Student: The target is the UvrB interaction domain of Geobacillus stearothermophilus.

Target sequence: GSHMGSPEEYRELVVSLRVGMEIERNALLRRLVDIQYDRNDIDFRRGTFRVRGDVVEIFPASRDEHCIRVEFFGDEIERIREVDALTGEVLGEREHVAIFPASHFV

Starting nanobody: QVQLQESGGGLVQAGGSLRLSCAASGSTVSTNSVTWYRQAPGKQREWVATMDKNGILYYASSVEGRFTLSRDNAKNTVYLQMNSLKPEDTAVYYCNLKEGDNAYWGQGTQVTVSS

Co-folded model of the target and the binder:
């Protein structure tokens, strides 16, 4: 059968990340795919993510100018930063972020 | 009326291999993401591997290097090649297809790895 739109499924559609969280890098990537993000290491735009080693950068579908840089140390999120999508400038440190689903048109 | 049919499970000795198939109808595997999960008795369902809609592959660390995803577009089928099987791989394996916001599940296929 198919599953759609339950309250519990809605809560599971948000990817909540926090510094110190234990999560494998690939498990994070799979969760991003589950909420309709695409991996694109070349054309980095809203609704995509890119991966370089232990760094995963996410361009939230809801924002035009800011992306989230998630830095791993082993299977732990060591750092979360907000960065300017055009320049790469670090705009701030985050303890926690929530990544909302991308549009299926992204 | 998207339907998924898993097949290829069975009993195999440790160190052996099996290939699971997930055949889809009513949707296409080449334009959607397809994920394998597994569930052992008394345990929570565990993510195994995902092929995203662009064909990029992701594996759980417990299976990486031993399991390989592939796809046959003409047969509308995704395969999970499982090599170097361990007793810990014993589970019912489920295929999941995500088409936009919709998720579809197969019935599962039993894999039993004896020591």
């Amino acid at each position: 059968g198919s599953h759609m739109g339950s309250p519990e499924e809605y809560r599971e559609l948000v990817v909540s990340l926090r510094v110190g969280m234990e999560i494998e890098r690939n498990a994070l990537l799979r969760r991003l795919v589950d909420i309709q993000y695409d991996r694109n290491d070349i054309d980095f735009r809203r609704g995509t993510f890119r991966v370089r080693g232990d760094v995963v950068e996410i361009f939230p579908a809801s924002r035009d100018e800011h992306c989230i840089r998630v830095e791993f140390f082993g299977d732990e999120i060591e750092r979360i930063r907000e960065v300017d999508a055009l320049t790469g400038e670090v705009l701030g440190e985050r303890e926690h972020v929530a990544i909302f689903p991308a549009s299926h048109f992204v | 009326q998207v339907q998924l049919q898993e097949s290829g499970g069975g009993l195999v000795q440790a160190g052996g291999s099996l290939r699971l198939s997930c055949a889809a109808s009513g949707s296409t595997v080449s334009t959607n993401s397809v994920t394998w999960y597994r569930q052992a008795p008394g345990k929570q369902r565990e993510w195994v591997a995902t092929m995203d809609k662009n064909g990029i592959l992701y594996y759980a660390s417990s299976v990486e290097g031993r399991f390989t995803l592939s796809r046959d577009n003409a047969k509308n089928t995704v395969y999970l090649q499982m090599n170097s099987l361990k007793p810990e791989d014993t589970a019912v394996y489920y295929c999941n297809l995500k088409e936009g916001d919709n998720a579809y599940w197969g019935q599962g296929t039993q894999v039993t790895v004896s020591s």

All structures and binding effects here are computed, not measured.

What happens with the binder mutations D52N, Y58D and G100D, numbering sequentially along each chain?

Tutor: Binder Asp52 rests against target Val33, Tyr58 against target Leu29 and Val33, and the Gly100 backbone hydrogen-bonds to target Gln36. Predicted affinity is far lower, so the starting design remains the current lead. No reliable pose emerges. Replacing an aromatic ring with a charge beside hydrophobic residues is a plausible cause, though the mutations are not separated.

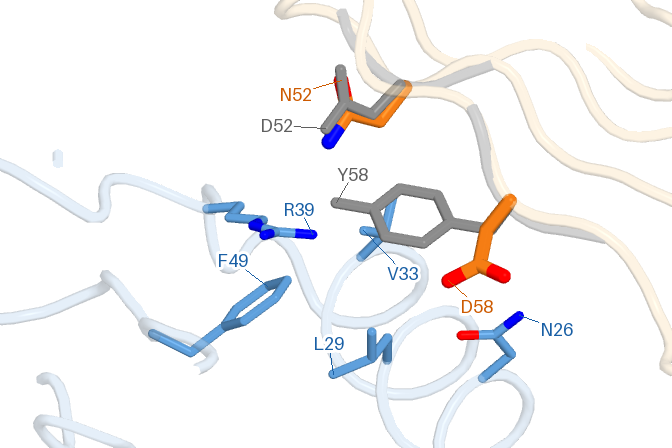
Y58D and D52N on the starting pose, with old side chains gray, new ones orange and target residues, including Leu29 and Val33, blue. In every panel, a dashed line is a polar contact in that particular model; only those that persist from model to model count as bonds in the text.

Student: What about G100S and N102L?

Tutor: Binder Gly100 has that bond to target Gln36, while Asn102 has no steady partner. The pair is predicted to be neutral and is not kept. In a shifted pose, Ser100 only grazes Gln36, Leu102 meets target Glu9, and binder Lys98 gains a salt bridge to target Asp34. Gains and losses may cancel.

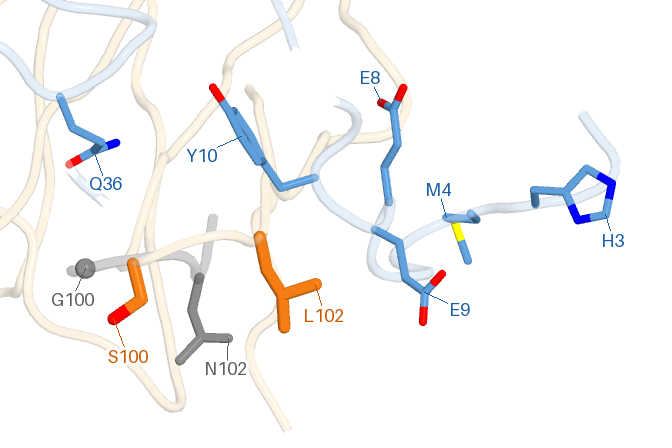
N102L and G100S with target Glu8, Glu9 and Gln36.

Student: And E99Q, D101V and A103G?

Tutor: None of these residues in the binder's CDR3 loop has a steady target contact beforehand. Predicted binding is stronger, and this variant becomes the current lead. The pose shifts, with Val101 nestling against target Leu13 and His104 and pairing backbones with the latter. Gly103 brushes target Glu9, Gln99 stays unengaged, and binder Thr50 reaches target Arg30. Trading a carboxylate for a hydrophobic group near Leu13 probably helps, although all three mutations may contribute.

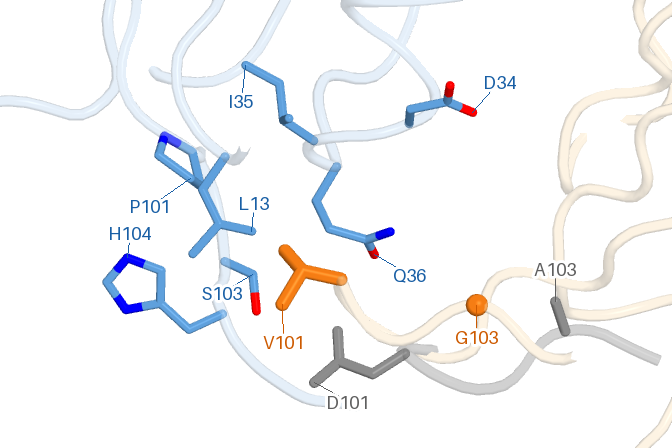
D101V and A103G with target Leu13, Ile35 and His104.

Student: How do D52E, G100K, V101T and G103D fare?

Tutor: Binder Asp52 touches target Val33, Gly100 bonds to target Gln36, Val101 meets target Leu13 and His104, and Gly103 skims target Glu9. The set is predicted to be highly deleterious and is dropped. Without a dependable pose, the cause is uncertain, but replacing both glycines with charged residues could distort the loop.

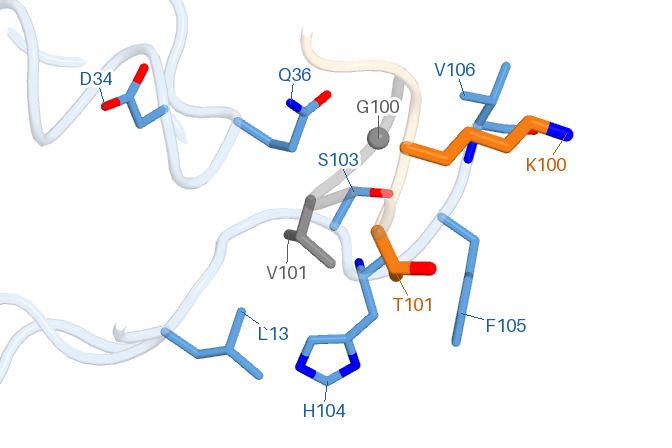
V101T and G100K on the lead's pose, with target Leu13, Gln36 and His104.

Student: What do T28S, N54D, I56H and N102L do?

Tutor: Binder Ile56 lies against target Arg39, Asn54 grazes target Asp38, Asn102 grazes target Phe105, and Thr28 has no steady contact. Predicted affinity is higher, making this the current lead. His56 keeps the Arg39 contact, Ser28 and Leu102 lack steady partners, and Asp54 puts a like charge near Asp38. These contacts do not explain the gain, though binder Val101 now packs against target Phe105, suggesting an indirect effect.

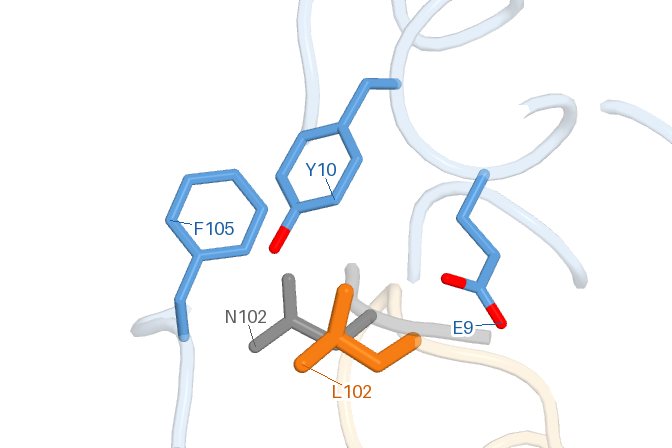
N102L with target Glu9, Tyr10 and Phe105.

Student: What follows from T50N and Q99T?

Tutor: Binder Thr50 leans on target Arg30, and Gln99 lightly touches target Val106. Predicted binding is much weaker, so neither is kept. The binder cannot be placed confidently. Asparagine may fit poorly beside Arg30, or the branched threonine may disturb CDR3.

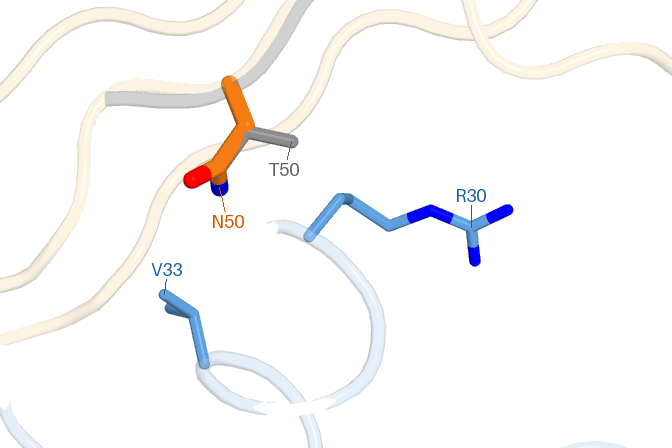
T50N on the lead's pose, with target Arg30 and Val33.

Student: How about Y58F with V101Y?

Tutor: Binder Tyr58 covers target Leu29 and Val33, while Val101 contacts target Leu13, Pro101 and Phe105. The pair is predicted to be harmful, and the current lead stands. Both new residues keep those partners, and Tyr101 adds target Ile35, Gln36 and a hydrogen bond to the target Ser103 backbone. However, the pose shifts and binder Thr50 loses target Arg30. The bulkier ring may displace the binder, or the lost hydroxyl at 58 may matter.

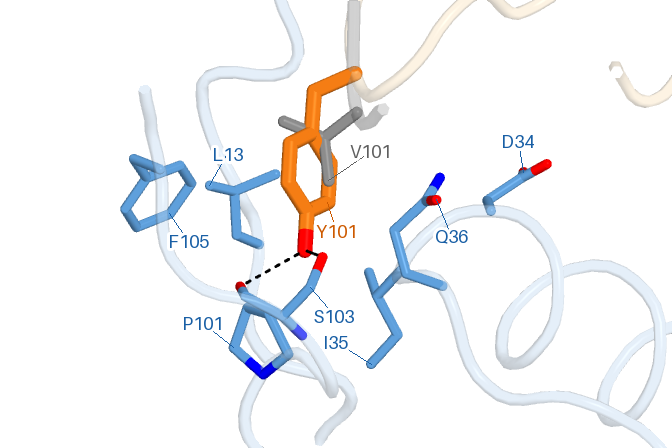
V101Y with target Leu13, Ile35, Ser103 and Phe105.

Student: And K53N, H56Q, V101Y and Y104S?

Tutor: Binder Lys53 forms a salt bridge with target Asp38, His56 meets target Arg39, Val101 occupies the target's Leu13 patch, and Tyr104 brushes target Ser2 and His3. Predicted affinity is much lower, and the variant is discarded. No trustworthy pose results. Removing the salt bridge may compound the cost of a bulky residue at 101.

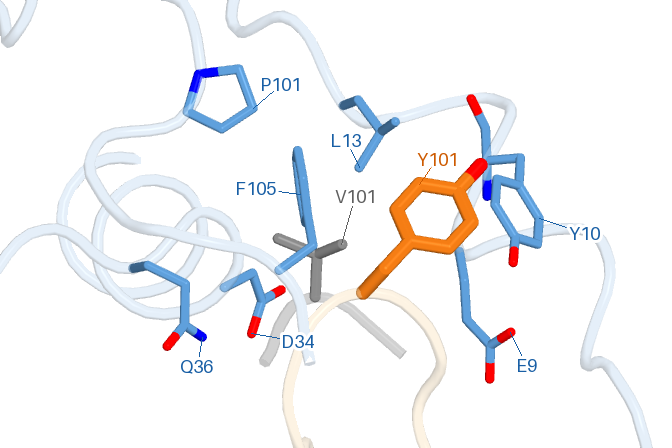
V101Y on the lead's pose, with target Leu13, Pro101 and Phe105.

Student: What is the effect of Y58A and Y104F?

Tutor: Binder Tyr58 spans target Leu29 and Val33, whereas Tyr104 only skims target Ser2 and His3. This is predicted to be very harmful and is not carried forward. There is no reliable pose, but Y58A is the likelier cause, since it removes a whole packing ring and Y104F only a hydroxyl.

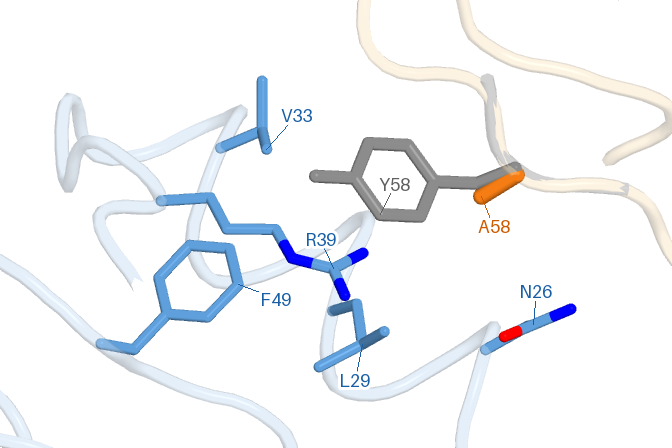
Y58A on the lead's pose, with target Leu29, Val33 and Phe49.

Student: What about Y59F and L102F?

Tutor: Binder Tyr59 bonds through its backbone to target Asn26, and Leu102 has no steady contact. Predicted affinity is essentially unchanged, so the current lead stays. Phe59 retains the bond, as expected for one that needs no hydroxyl, and Phe102 just grazes target Phe105, apparently adding little.

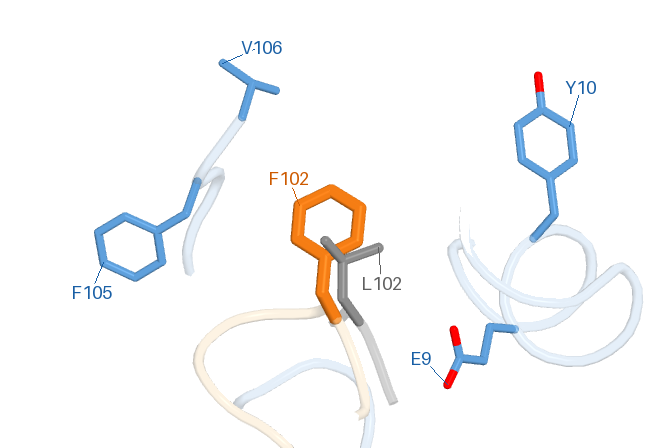
L102F with target Tyr10, Phe105 and Val106.

Student: How do Y58R and L102H compare?

Tutor: Binder Tyr58 sits on target Leu29 and Val33, with Leu102 still unpartnered. Predicted binding is far weaker, and both are dropped. No convincing pose appears. Arginine probably suits this hydrophobic patch poorly despite its size, and nearby target Arg39 could repel it.

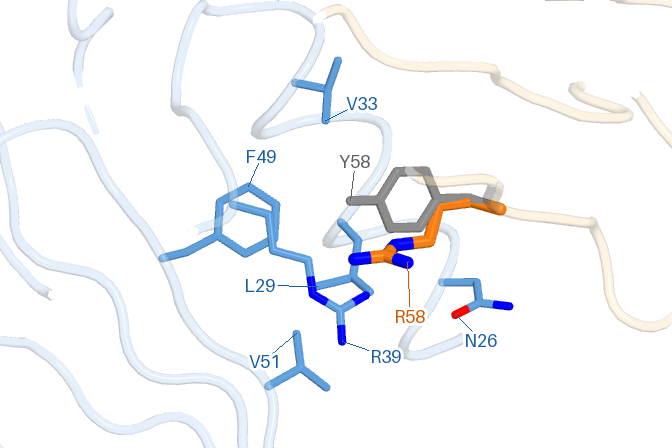
Y58R on the lead's pose, with target Leu29, Val33 and Arg39.

Student: And D54Q, Y58Q, Y59D and V101I?

Tutor: Binder Asp54 lies near target Asp38, Tyr58 covers target Leu29 and Val33, Tyr59 bonds to target Asn26, and Val101 contacts target Leu13, Pro101 and Phe105. The combination is predicted to be strongly deleterious and is set aside. Gln54 packs against Asp38 and Asp59 adds a hydrogen bond to Asn26, but Gln58 keeps only Leu29 and Ile101 only Leu13. The lost hydrophobic packing seems to outweigh the polar gains.

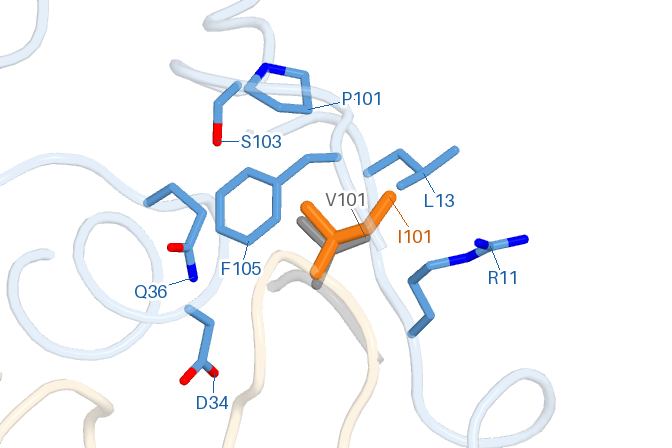
V101I with target Leu13, Pro101 and Phe105.

Student: What happens with D52N and Y104F?

Tutor: Binder Asp52 rests on target Val33, and Tyr104 lightly touches target Ser2 and His3. Predicted affinity is far lower, leaving the current lead in place. The pose is uncertain, and the old contacts do not explain why such conservative mutations cost so much. Both occur in earlier poor variants, but neither alone.

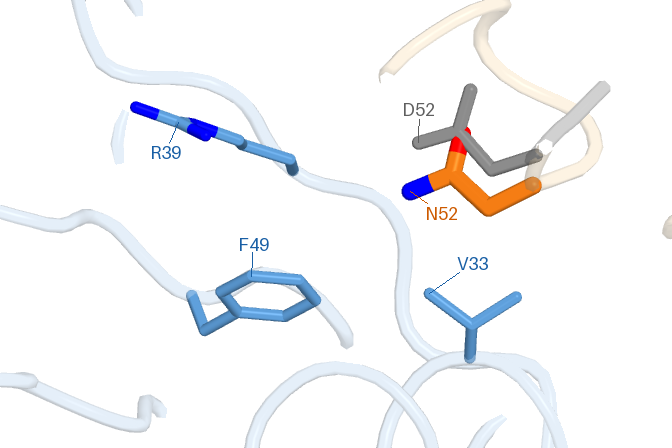
D52N on the lead's pose, with target Val33, Arg39 and Phe49.

Student: What do S33N and D54F do?

Tutor: Binder Ser33 hardly reaches target Val33, and Asp54 faces the like charge of target Asp38. The pair is predicted to be beneficial and gives the new current lead. Asn33 packs against Val33 and hydrogen-bonds to its backbone, while Phe54 lies against Asp38. Binder Asn96 and Lys98 also engage target Glu9, and Val101 trades packing on target Phe105 for a backbone bond, though Thr50 loses target Arg30. Both the added bonding and the relief of repulsion plausibly help.

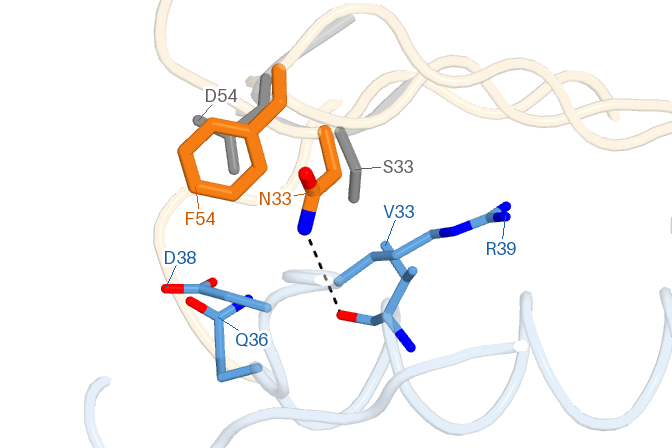
S33N and D54F with target Val33, Gln36, Asp38 and Arg39.

Student: How about F54D, H56E, V101D and G103A?

Tutor: Binder Phe54 and His56 contact target Asp38 and Arg39. Val101 sits among target Leu13, Ile35 and Val106 and bonds to target Phe105, while Gly103 bonds through its backbone to target Gly5 and Glu9. Predicted binding is much weaker, so none is kept. In a shifted pose, Asp54 again faces Asp38, Glu56 only grazes Arg39, Asp101 merely brushes Glu9, and Ala103 has no steady contact. Negative charge probably suits neither the hydrophobic patch nor the neighborhood of Asp38.

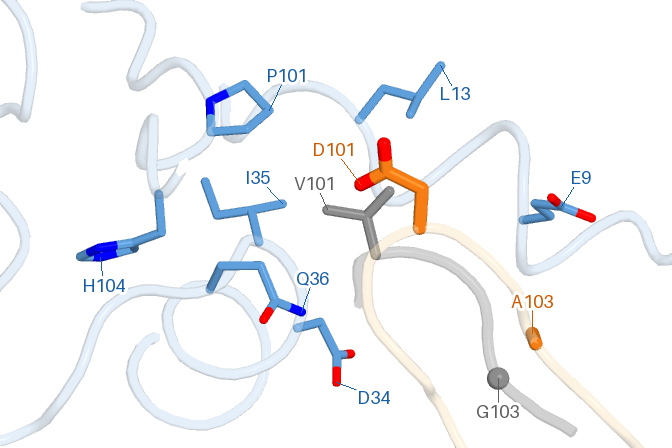
V101D and G103A with target Glu9, Leu13 and Ile35.

Student: And F54H, H56Q and V101A?

Tutor: Binder Phe54 and His56 lie against target Asp38 and Arg39, and Val101 against target Leu13, Ile35 and Val106. These mutations are predicted to be very harmful and are dropped. His54 and Gln56 keep their partners, but Ala101 packs only against target Phe105. The pose shifts, breaking links from binder Leu4, Arg45 and Asn96 to target Ser2, Glu8 and Glu9, respectively. Alanine may be too small to anchor the loop.

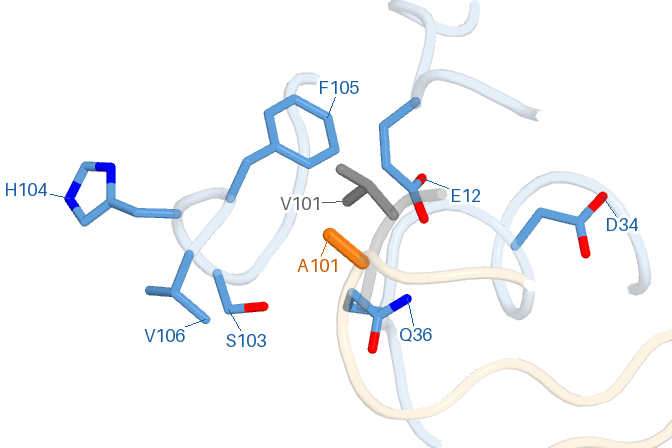
V101A with target His104, Phe105 and Val106.

Student: What comes of F54S, K98P and G103S?

Tutor: Binder Phe54 touches target Asp38, Lys98 pairs its charge with target Glu9 and leans on target Asp34, and Gly103 bonds to target Gly5 and Glu9. Predicted affinity is much lower, and the current lead holds. Ser54 has no steady partner, Pro98 skims target Gln36, and Ser103 skims target Glu8. The shifted binder again loses those links to the target's N-terminal segment. Proline removes the charge and likely reshapes the loop too.

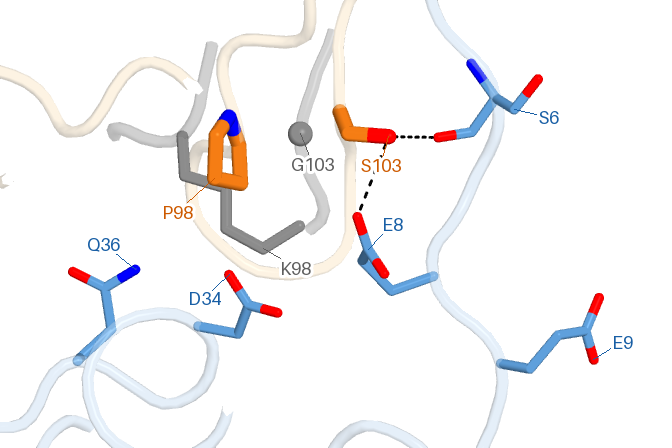
G103S and K98P with target Glu8, Glu9, Asp34 and Gln36.

Student: What about G100S with V101Y?

Tutor: Binder Gly100 bonds to target Gln36, and Val101 fills the target's Leu13 patch while bonding to target Phe105. The pair is predicted to be highly deleterious and is not kept. Ser100 retains its bond, and Tyr101 packs broadly and hydrogen-bonds to the backbones of target Ile35 and Ser103. Yet the Phe105 bond disappears, and binder Leu4, Tyr37 and Arg45 lose target Ser2, Arg30 and Glu8. Tyrosine again seems to gain local contacts at the expense of distant ones.

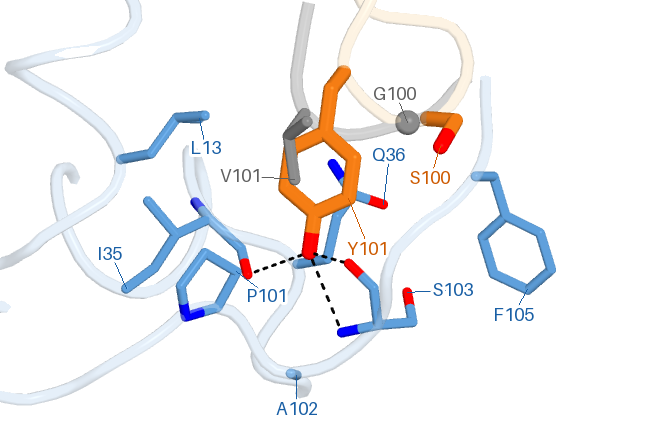
V101Y and G100S with target Leu13, Ile35, Gln36 and Ser103.

Student: How do F54D, H56I and G103A fare?

Tutor: Binder Phe54 and His56 meet target Asp38 and Arg39, and Gly103 bonds to target Gly5 and Glu9. Predicted binding is far weaker, so the variant is discarded. Ile56 keeps Arg39, but Asp54 restores the like-charge pairing and Ala103 only brushes the target's N-terminal segment. The links made by binder Leu4, Arg45 and Asn96 also go. Repulsion may contribute, and even a methyl group at 103 may prevent close backbone approach.

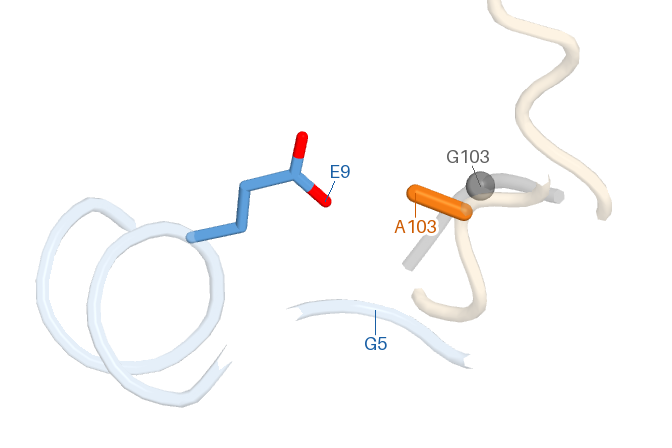
G103A with target Gly5 and Glu9.

Student: Which design is best overall?

Tutor: It is the lead established by S33N and D54F. Relative to the start, it carries T28S, S33N, N54F, I56H, E99Q, D101V, N102L and A103G. Its predicted affinity is far higher, and its interface is modelled with confidence.

Final sequence: QVQLQESGGGLVQAGGSLRLSCAASGSSVSTNNVTWYRQAPGKQREWVATMDKFGHLYYASSVEGRFTLSRDNAKNTVYLQMNSLKPEDTAVYYCNLKQGVLGYWGQGTQVTVSS

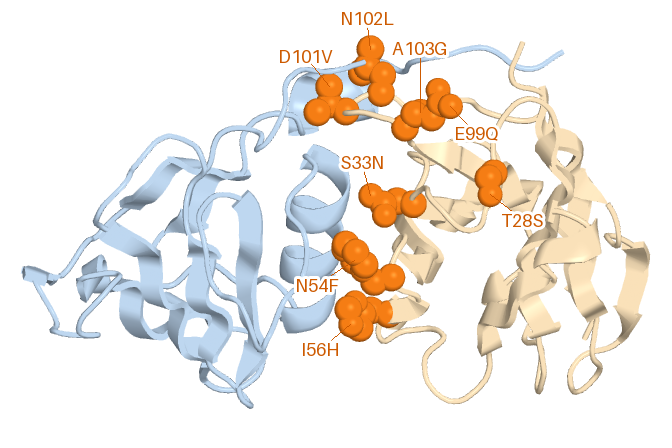
The final complex, with the target pale blue, the binder pale orange and side chains that differ from the start as orange spheres.

Student: What does this target want from a binder?

Tutor: Since mutations always come in groups here, individual preferences are inferences. The predictions favor an aromatic residue at binder position 58, preferably tyrosine, over target Leu29 and Val33. Binder Asn33 and Asp52 also meet Val33, and Trp47 covers target Asn26, Ala27 and Arg30. Beside target Asp38, they favor a positive Lys53 and an uncharged, aromatic Phe54.

In CDR3, they favor a compact hydrophobic Val101 against target Leu13, Ile35 and Val106, a positive Lys98 for target Glu9, and glycines at 100 and especially 103 for close backbone bonding. Binder Leu102, Trp105, Leu4, Arg45 and Asn96 help hold the target's N-terminal segment.

The predictions argue against small, polar or charged replacements at 58, tyrosine, alanine or aspartate at 101, proline at 98 and returning an acid to 54. They also suggest caution at Thr50 and Asp52, and with any mutation that adds local contacts while loosening the rest of the interface.